The binder covers a surface of the target's β-strands and neighbouring loops, where hydrophobic side chains lie beside histidines and charged residues. The target is a cupin type-2 domain-containing protein from Bacillota. The 71-residue minibinder meets it mainly through its first helix and the following loop. All structures and binding outcomes here are computational estimates, and none has been measured.

Target sequence: MVSTEKNELGLLFQGPNFVVVKKGGKAGEKVENHNHPEANVVFTVVKGKVDVQLNQEEQHVLTPGTVLHFNGDNFIQATLVEDSEFIVTLVHKPE

Starting binder sequence: QNFGDLKGFSRRARRDAMVVAATVLFSVGARRQRRELERLERRYAGDPDAMRVLEKMREYLRPSFEELDNQ

Predicted starting complex, target first:
């Protein structure tokens, strides 16, 4: 087979220039502020509703099916508005 | 400053840092972050490059972990 399926929480894939994780939690819980300067970040909500803030100012309330991209130089923090699950894909910047 | 400053790290350590950062920092809540960090510290025991990344991550998260211990 040339493909692999995964749907569990945690590290899903580690490729030569990308990482994919699936995470989740309960309403009110948070993702602590941080950045990923070596990567572009793709944030995908699969269940629930997630309030993302970039650089503690640019707010995005994300629902299932919405995809958010940002340069990893920017800081992300998030609060789960309800019980939620999301997928983060990190793609290494060319250098 | 923050975990994203990997100046001086090898190519292997930077690759490991991206996996560690994704796994730990996107974990929801400090308890899950600590659990994941501890799991990775056990998994990578004996790997100096990975342990340098994990040590940096622990320092970055130390205030959050101390806050948990005070509850």
């Amino acid at each position: 087979m040339v493909s692999t399926e995964k749907n569990e929480l945690g590290l899903l894939f580690q490729g030569p220039n990308f990482v994919v994780v699936k995470k989740g939690g309960k309403a009110g819980e948070k993702v602590e502020n941080h950045n990923h300067p070596e990567a572009n970040v793709v944030f995908t909500v699969v269940k629930g509703k997630v309030d993302v803030q970039l650089n503690q100012e640019e707010q995005h309330v994300l629902t299932p099916g919405t995809v958010l991209h940002f340069n990893g130089d920017n800081f992300i923090q998030a609060t789960l508005v309800e019980d939620s699950e999301f997928i983060v894909t990190l793609v290494h910047k060319p250098e | 400053q923050n975990f994203g400053d990997l100046k001086g790290f090898s190519r292997r350590a930077r690759r490991d840092a991206m996996v560690v950062a994704a796994t730990v920092l996107f974990s929801v809540g400090a308890r899950r972050q600590r659990r994941e960090l501890e799991r990775l510290e056990r998994r990578y025991a004996g790997d100096p490059d990975a342990m340098r990344v994990l040590e940096k991550m622990r320092e970055y998260l130390r205030p959050s972990f101390e806050e948990l211990d005070n509850q």

Each trial mutates the current lead, the best binder design so far, and is compared with it. Mutations are carried forward only when predicted binding improves.

## Trial 1: Y60Q

Binder Tyr60, in helix 3, hydrogen-bonds to the backbone of target Asn33. With glutamine in its place, predicted binding is essentially unchanged. Gln60 makes no lasting contact, and binder Ser64 loses its hydrogen bond to target Glu32, suggesting that neither bond contributes much.

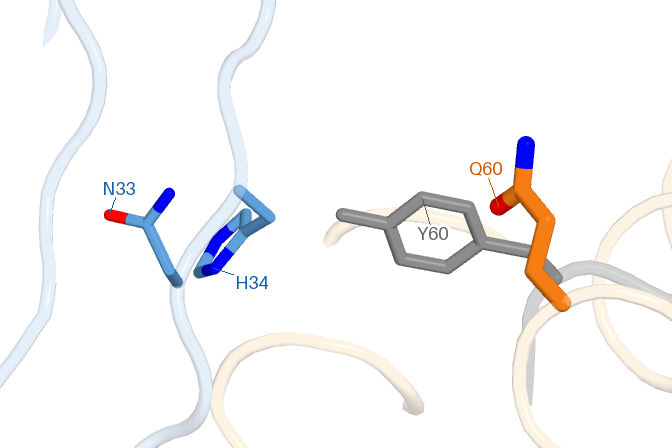
Y60Q beside target Asn33 and His34, with the old side chain in gray, the new one in orange and target residues in blue. Dashes in these pictures mark polar contacts in a single prediction; the discussion ignores those that don't recur across predictions.

## Trial 2: R32L

Leucine replaces binder Arg32, a helix 2 residue that forms a salt bridge with target Glu29. Computed binding goes down. Leu32 finds no stable partner, and losing the charge pair is the likely cost.

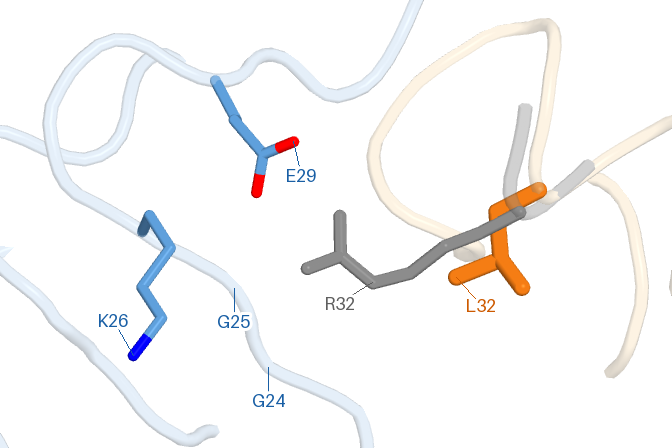
R32L with target Gly24, Gly25, Lys26 and Glu29.

## Trial 3: G29Q

Gly29, in the binder loop after helix 1, makes a backbone-to-backbone hydrogen bond with target Lys30. The glutamine variant is a far poorer predicted binder. Gln29 touches and hydrogen-bonds to target Glu29, but the backbone bond disappears and binder Val28 loses target Gly24, Gly25 and Leu80. Glycine probably permits a loop shape that seats its neighbour.

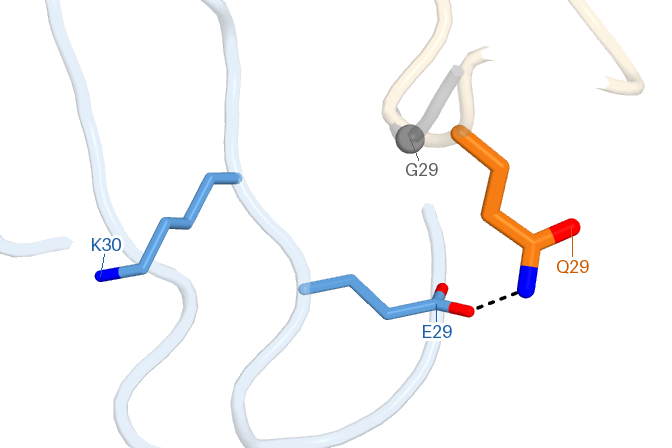
G29Q next to target Glu29 and Lys30.

## Trial 4: T23I

Binder Thr23, in helix 1, makes a backbone hydrogen bond to target Lys23 and is changed to isoleucine. Predicted binding is improved, and this design becomes the current lead. Ile23 keeps the bond and adds contact with target Leu11. This hydrophobic pairing plausibly explains the gain, which comes although binder Phe26 loses target Phe86 and binder Tyr60 loses its hydrogen bond.

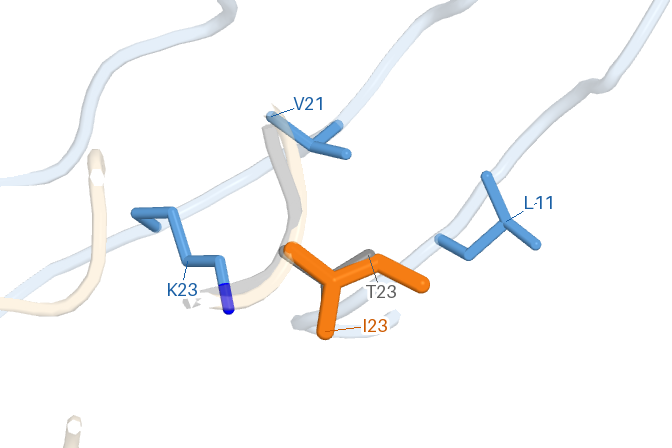
T23I among target Leu11, Val21 and Lys23.

## Trial 5: V19S and A22E

In binder helix 1, Val19 rests against target Leu11 and Gln14, and Ala22 against target Val21. With serine and glutamate in their respective places, computed binding falls sharply. The binder cannot be placed reliably, so its new contacts are unknown. A charge facing hydrophobic strand residues may be costly, but the two mutations are not separated.

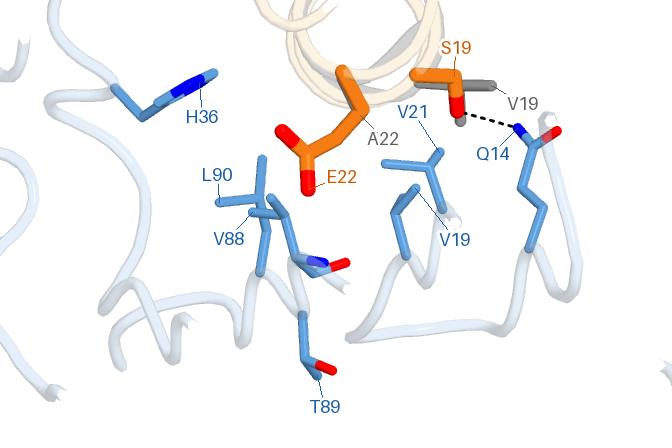
V19S and A22E with target residues including Gln14, Val19, Val21 and Leu90.

## Trial 6: A22T and F26M

Threonine replaces binder Ala22, which touches target Val21. Methionine replaces binder Phe26, which reaches from helix 1 into a pocket of target His34, His36, Phe43, Ile76 and Val88. The pair comes out behind in the prediction. Thr22 adds target Val19 and Leu90, while Met26 loses target His36 and Phe43. Poorer filling of the pocket is a reasonable explanation, though the threonine may also contribute.

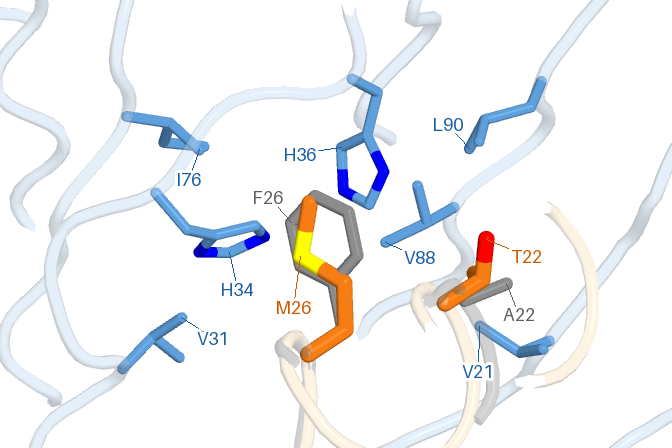
A22T and F26M with target residues including Val21, His34, His36, Ile76 and Val88.

## Trial 7: L25F

Binder Leu25, in helix 1, lies against target His34 and His36. Phenylalanine here leaves computed binding about level. Phe25 touches only target His34, while binder Phe26 gains target Val31 and Phe86 and binder Tyr60 recovers its hydrogen bond. These shifts bring no evident net benefit, and leucine stays.

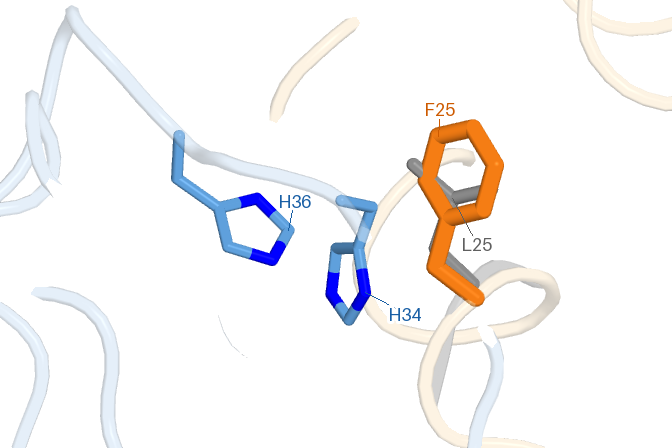
L25F beside target His34 and His36.

## Trial 8: Y60E

In the current lead, binder Tyr60 only grazes target Asn33 and His34. Changing it to glutamate makes no appreciable difference to predicted binding. Glu60 has no persistent partner, and the bond from binder Ser64 to target Glu32 is lost. As with glutamine, the result suggests that this part of helix 3 is peripheral.

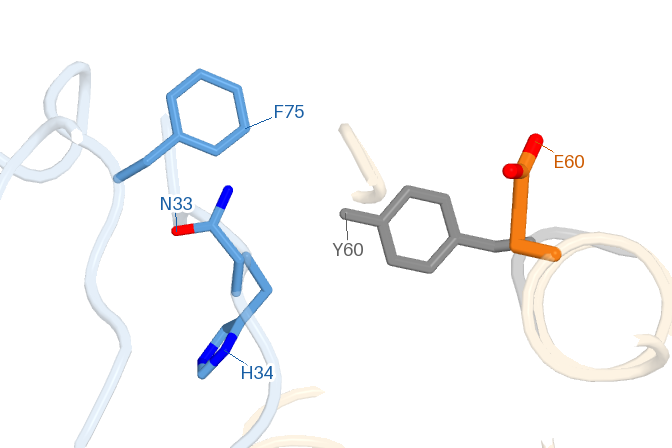
Y60E with target Asn33, His34 and Phe75.

## Trial 9: F26H

Histidine takes the place of binder Phe26, in the pocket lined by target His34, His36, Phe43, Ile76 and Val88. Predicted binding is greatly reduced. His26 hydrogen-bonds to both target histidines but loses Phe43 and Ile76. Elsewhere, binder Glu36 gains a salt bridge to target Lys23, and binder Met18 loses target Phe18 and Val19. The new polar bonds apparently cannot replace hydrophobic contact in the pocket.

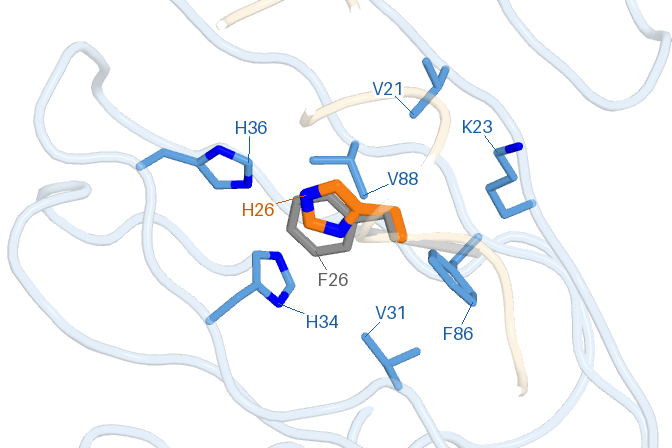
F26H among target residues including His34, His36, Phe86 and Val88.

## Trial 10: S27W and E36W

Binder Ser27, in the loop, hydrogen-bonds to target Lys23, which binder Glu36 in helix 2 only brushes. Both become tryptophan, and the variant comes out far behind in the prediction. No dependable arrangement of the complex emerges. Bulky rings may be poorly accommodated around the lysine, but this trial cannot apportion the loss.

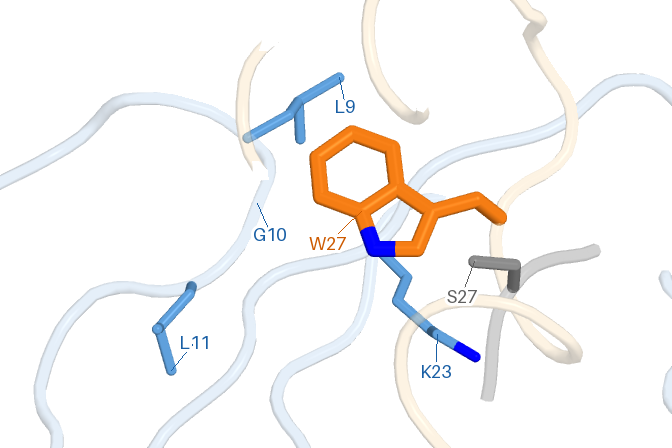
S27W with target Leu9, Gly10, Leu11 and Lys23.

## Trial 11: V19L

Binder Val19, which contacts target Leu11 and Gln14, is lengthened to leucine. The prediction puts the variant on a par with the current lead. Leu19 keeps both partners and reaches target Val19, while binder Arg14 meets target Glu38. There seems to be room for a larger hydrophobic residue, but little reward.

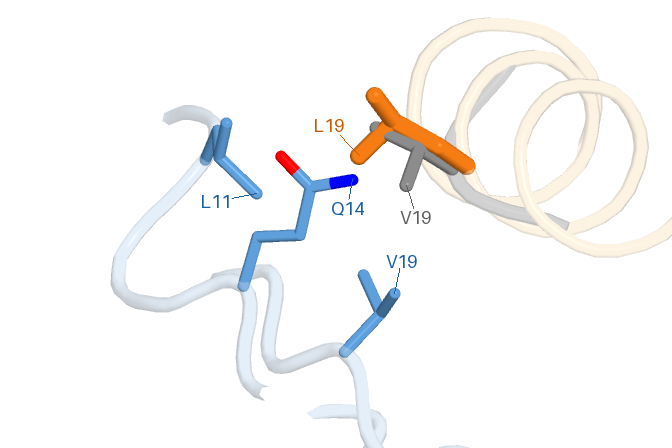
V19L near target Leu11, Gln14 and Val19.

## Trial 12: S27Y

Tyrosine replaces binder Ser27, the loop's hydrogen-bond partner for target Lys23. Computed binding drops steeply. The binder's placement is too uncertain for contacts to be assigned. Together with the tryptophan variant, this suggests that a large aromatic side chain does not fit where the small, polar serine sits.

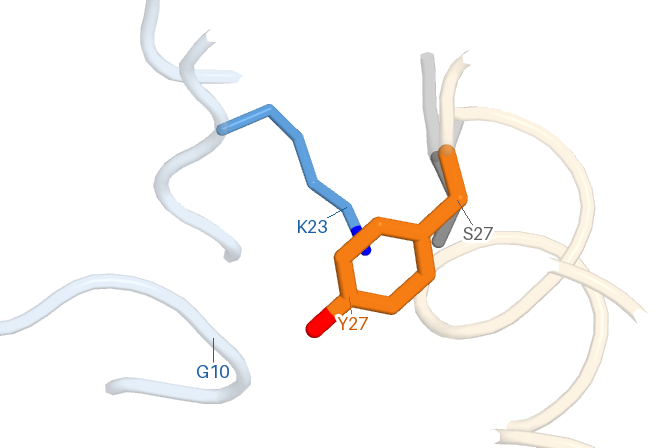
S27Y with target Gly10 and Lys23.

## Trial 13: I23W and V28A

Binder Ile23, which touches target Leu11 and makes a backbone bond to Lys23, becomes tryptophan. Binder Val28, nestled among target Gly24, Gly25, Glu29, Lys30, Leu80 and Phe86, becomes alanine. The result is a much poorer predicted binder. Trp23 preserves the isoleucine's contacts, whereas Ala28 retains only target Glu29. This points to the emptied valine site, although neither mutation is tested alone.

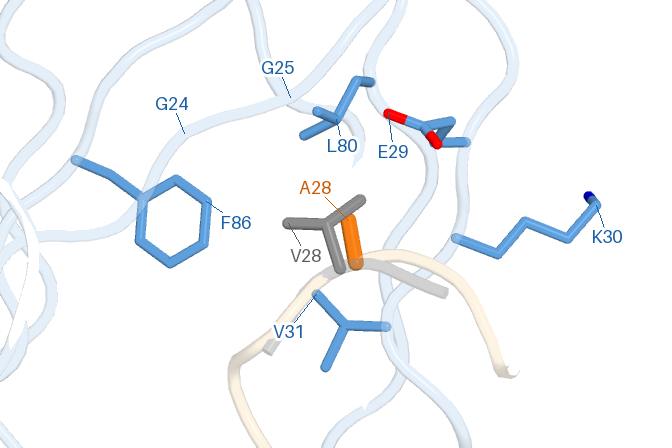
V28A among target residues including Gly24, Gly25, Glu29, Leu80 and Phe86.

## Trial 14: R11V and V28F

Valine replaces binder Arg11, a helix 1 residue without a regular target partner, and phenylalanine replaces binder Val28 in its site by target Leu80 and Phe86. Predicted binding holds roughly steady, so neither is kept. Phe28 retains the valine's partners and adds target Val31, as does binder Phe26, but binder Gly29 and Ser64 lose their hydrogen bonds to the target. Extra packing may be offset by those losses.

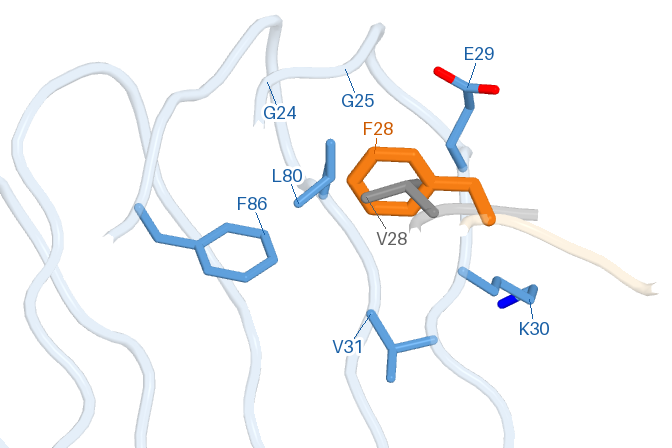
V28F among target residues including Lys30, Val31, Leu80 and Phe86.

## Trial 15: G4Y and Q33M

Binder Gly4, in the N-terminal loop, has marginal contact with target Pro37, as does binder Gln33, in helix 2, with target Glu32. They become tyrosine and methionine. Computed binding goes up, and both join T23I in the current lead. Tyr4 lies against target His36 and Pro37 and hydrogen-bonds to the histidine. Met33 settles against target Glu32, while binder Met18 loses target Phe18. The longer side chains probably extend the interface, though either or both could supply the gain.

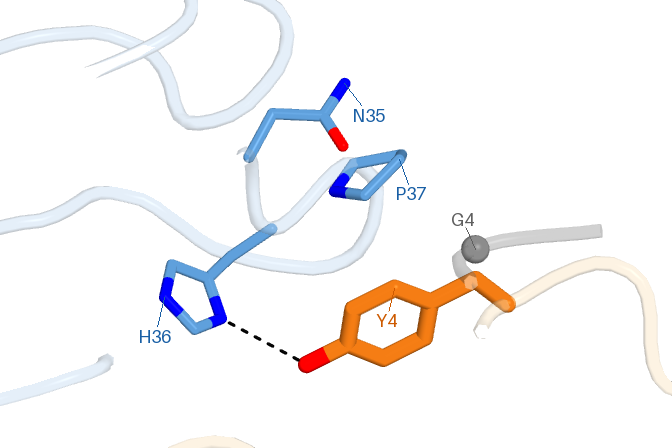
G4Y beside target Asn35, His36 and Pro37.

## Trial 16: E36W

Binder Glu36, at the limit of contact with target Lys23, is changed to tryptophan on its own. The variant falls far behind in the prediction. Trp36 makes no sustained target contact, and binder helix 1 even gains contacts with target Val19, Glu38 and Leu90. The contacts do not explain the loss; one possibility is that glutamate attracts the lysine at a distance.

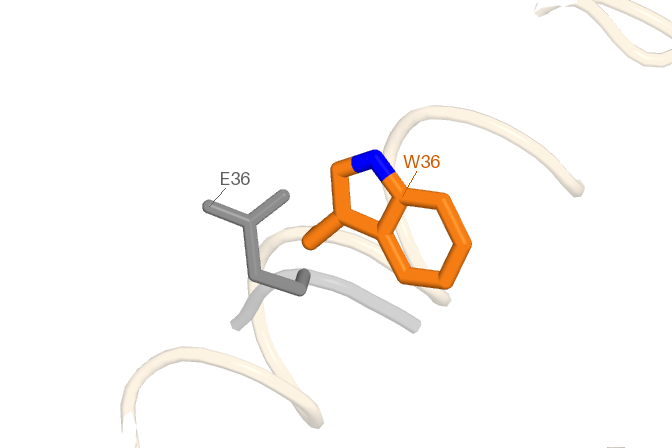
E36W, with the old binder laid onto the new pose and no target residue close enough to be drawn.

## Trial 17: V19Y and F26L

Binder Val19, now touching only target Gln14, becomes tyrosine, and binder Phe26 becomes leucine in the histidine-lined pocket. Predicted binding is reduced. Tyr19 adds target Leu11, while Leu26 keeps target His34, His36 and Val88 but loses Phe43 and Ile76. Every replacement of binder Phe26 tried loses target Phe43, which makes the pocket the likelier cause without excluding an effect of the tyrosine.

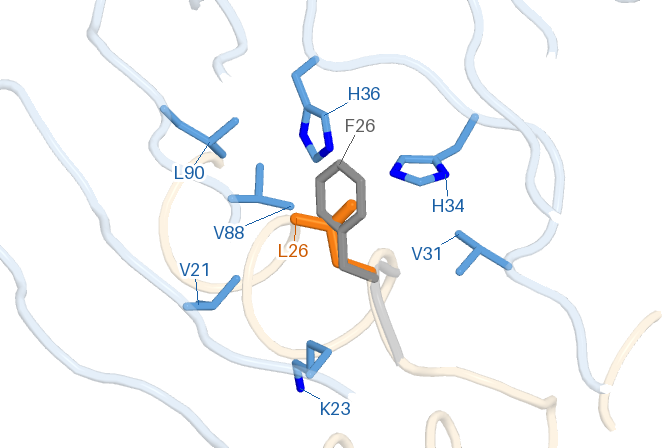
F26L with target residues including Val31, His34, His36 and Val88.

## Trial 18: Y4H

Histidine replaces binder Tyr4, which hydrogen-bonds to target His36 and rests against it and Pro37. Computed binding is about the same, and tyrosine stays. His4 touches target Asn35 and Pro37 and bonds to the Asn35 backbone. Either polar ring may suit this edge, or the position may matter less than binder Met33, which both designs carry.

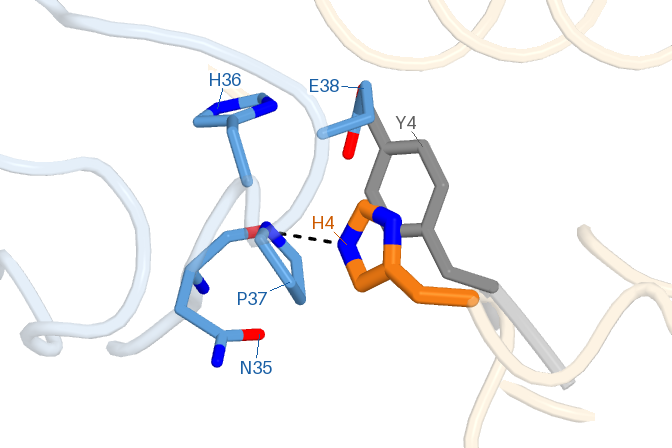
Y4H with target Asn35, His36, Pro37 and Glu38.

## The final design

The best design overall is that of trial 15, carrying G4Y, T23I and Q33M. It is a far better predicted binder than the starting design, and its interface is modelled with confidence.

Final binder sequence: QNFYDLKGFSRRARRDAMVVAAIVLFSVGARRMRRELERLERRYAGDPDAMRVLEKMREYLRPSFEELDNQ

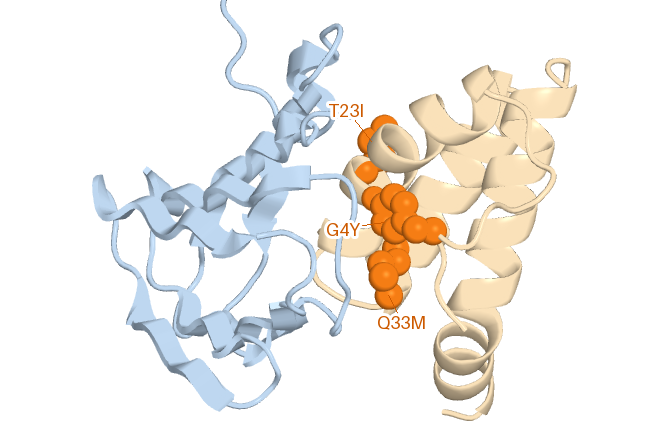
The whole final complex, with the target in pale blue, the binder in pale orange and the side chains that differ from the start as orange spheres.

## What the predictions favor

The interface appears to centre on the end of binder helix 1 and the following loop. The predictions favor phenylalanine at binder position 26, reaching target Phe43 and Ile76, and a small polar serine at 27 to meet target Lys23. They favor a hydrophobic residue of at least valine's size at binder position 28, glycine at 29 for the backbone bond to target Lys30, and arginine at 32 opposite target Glu29.

Around this core, they favor binder Ile23 against target Leu11, and a hydrogen-bonding ring at binder position 4 combined with Met33. Binder Glu36 is best retained despite its scant contact. There is more freedom at binder position 60, and positions 19 and 25 accept leucine and phenylalanine, respectively.

In the binder, the predictions argue against smaller or more polar residues at 26, bulky aromatics at 27 or 36, glutamine at 29 and loss of the positive charge at 32. On the weaker evidence of paired mutations, they also discourage shrinking Val28 or making positions 19 and 22 polar.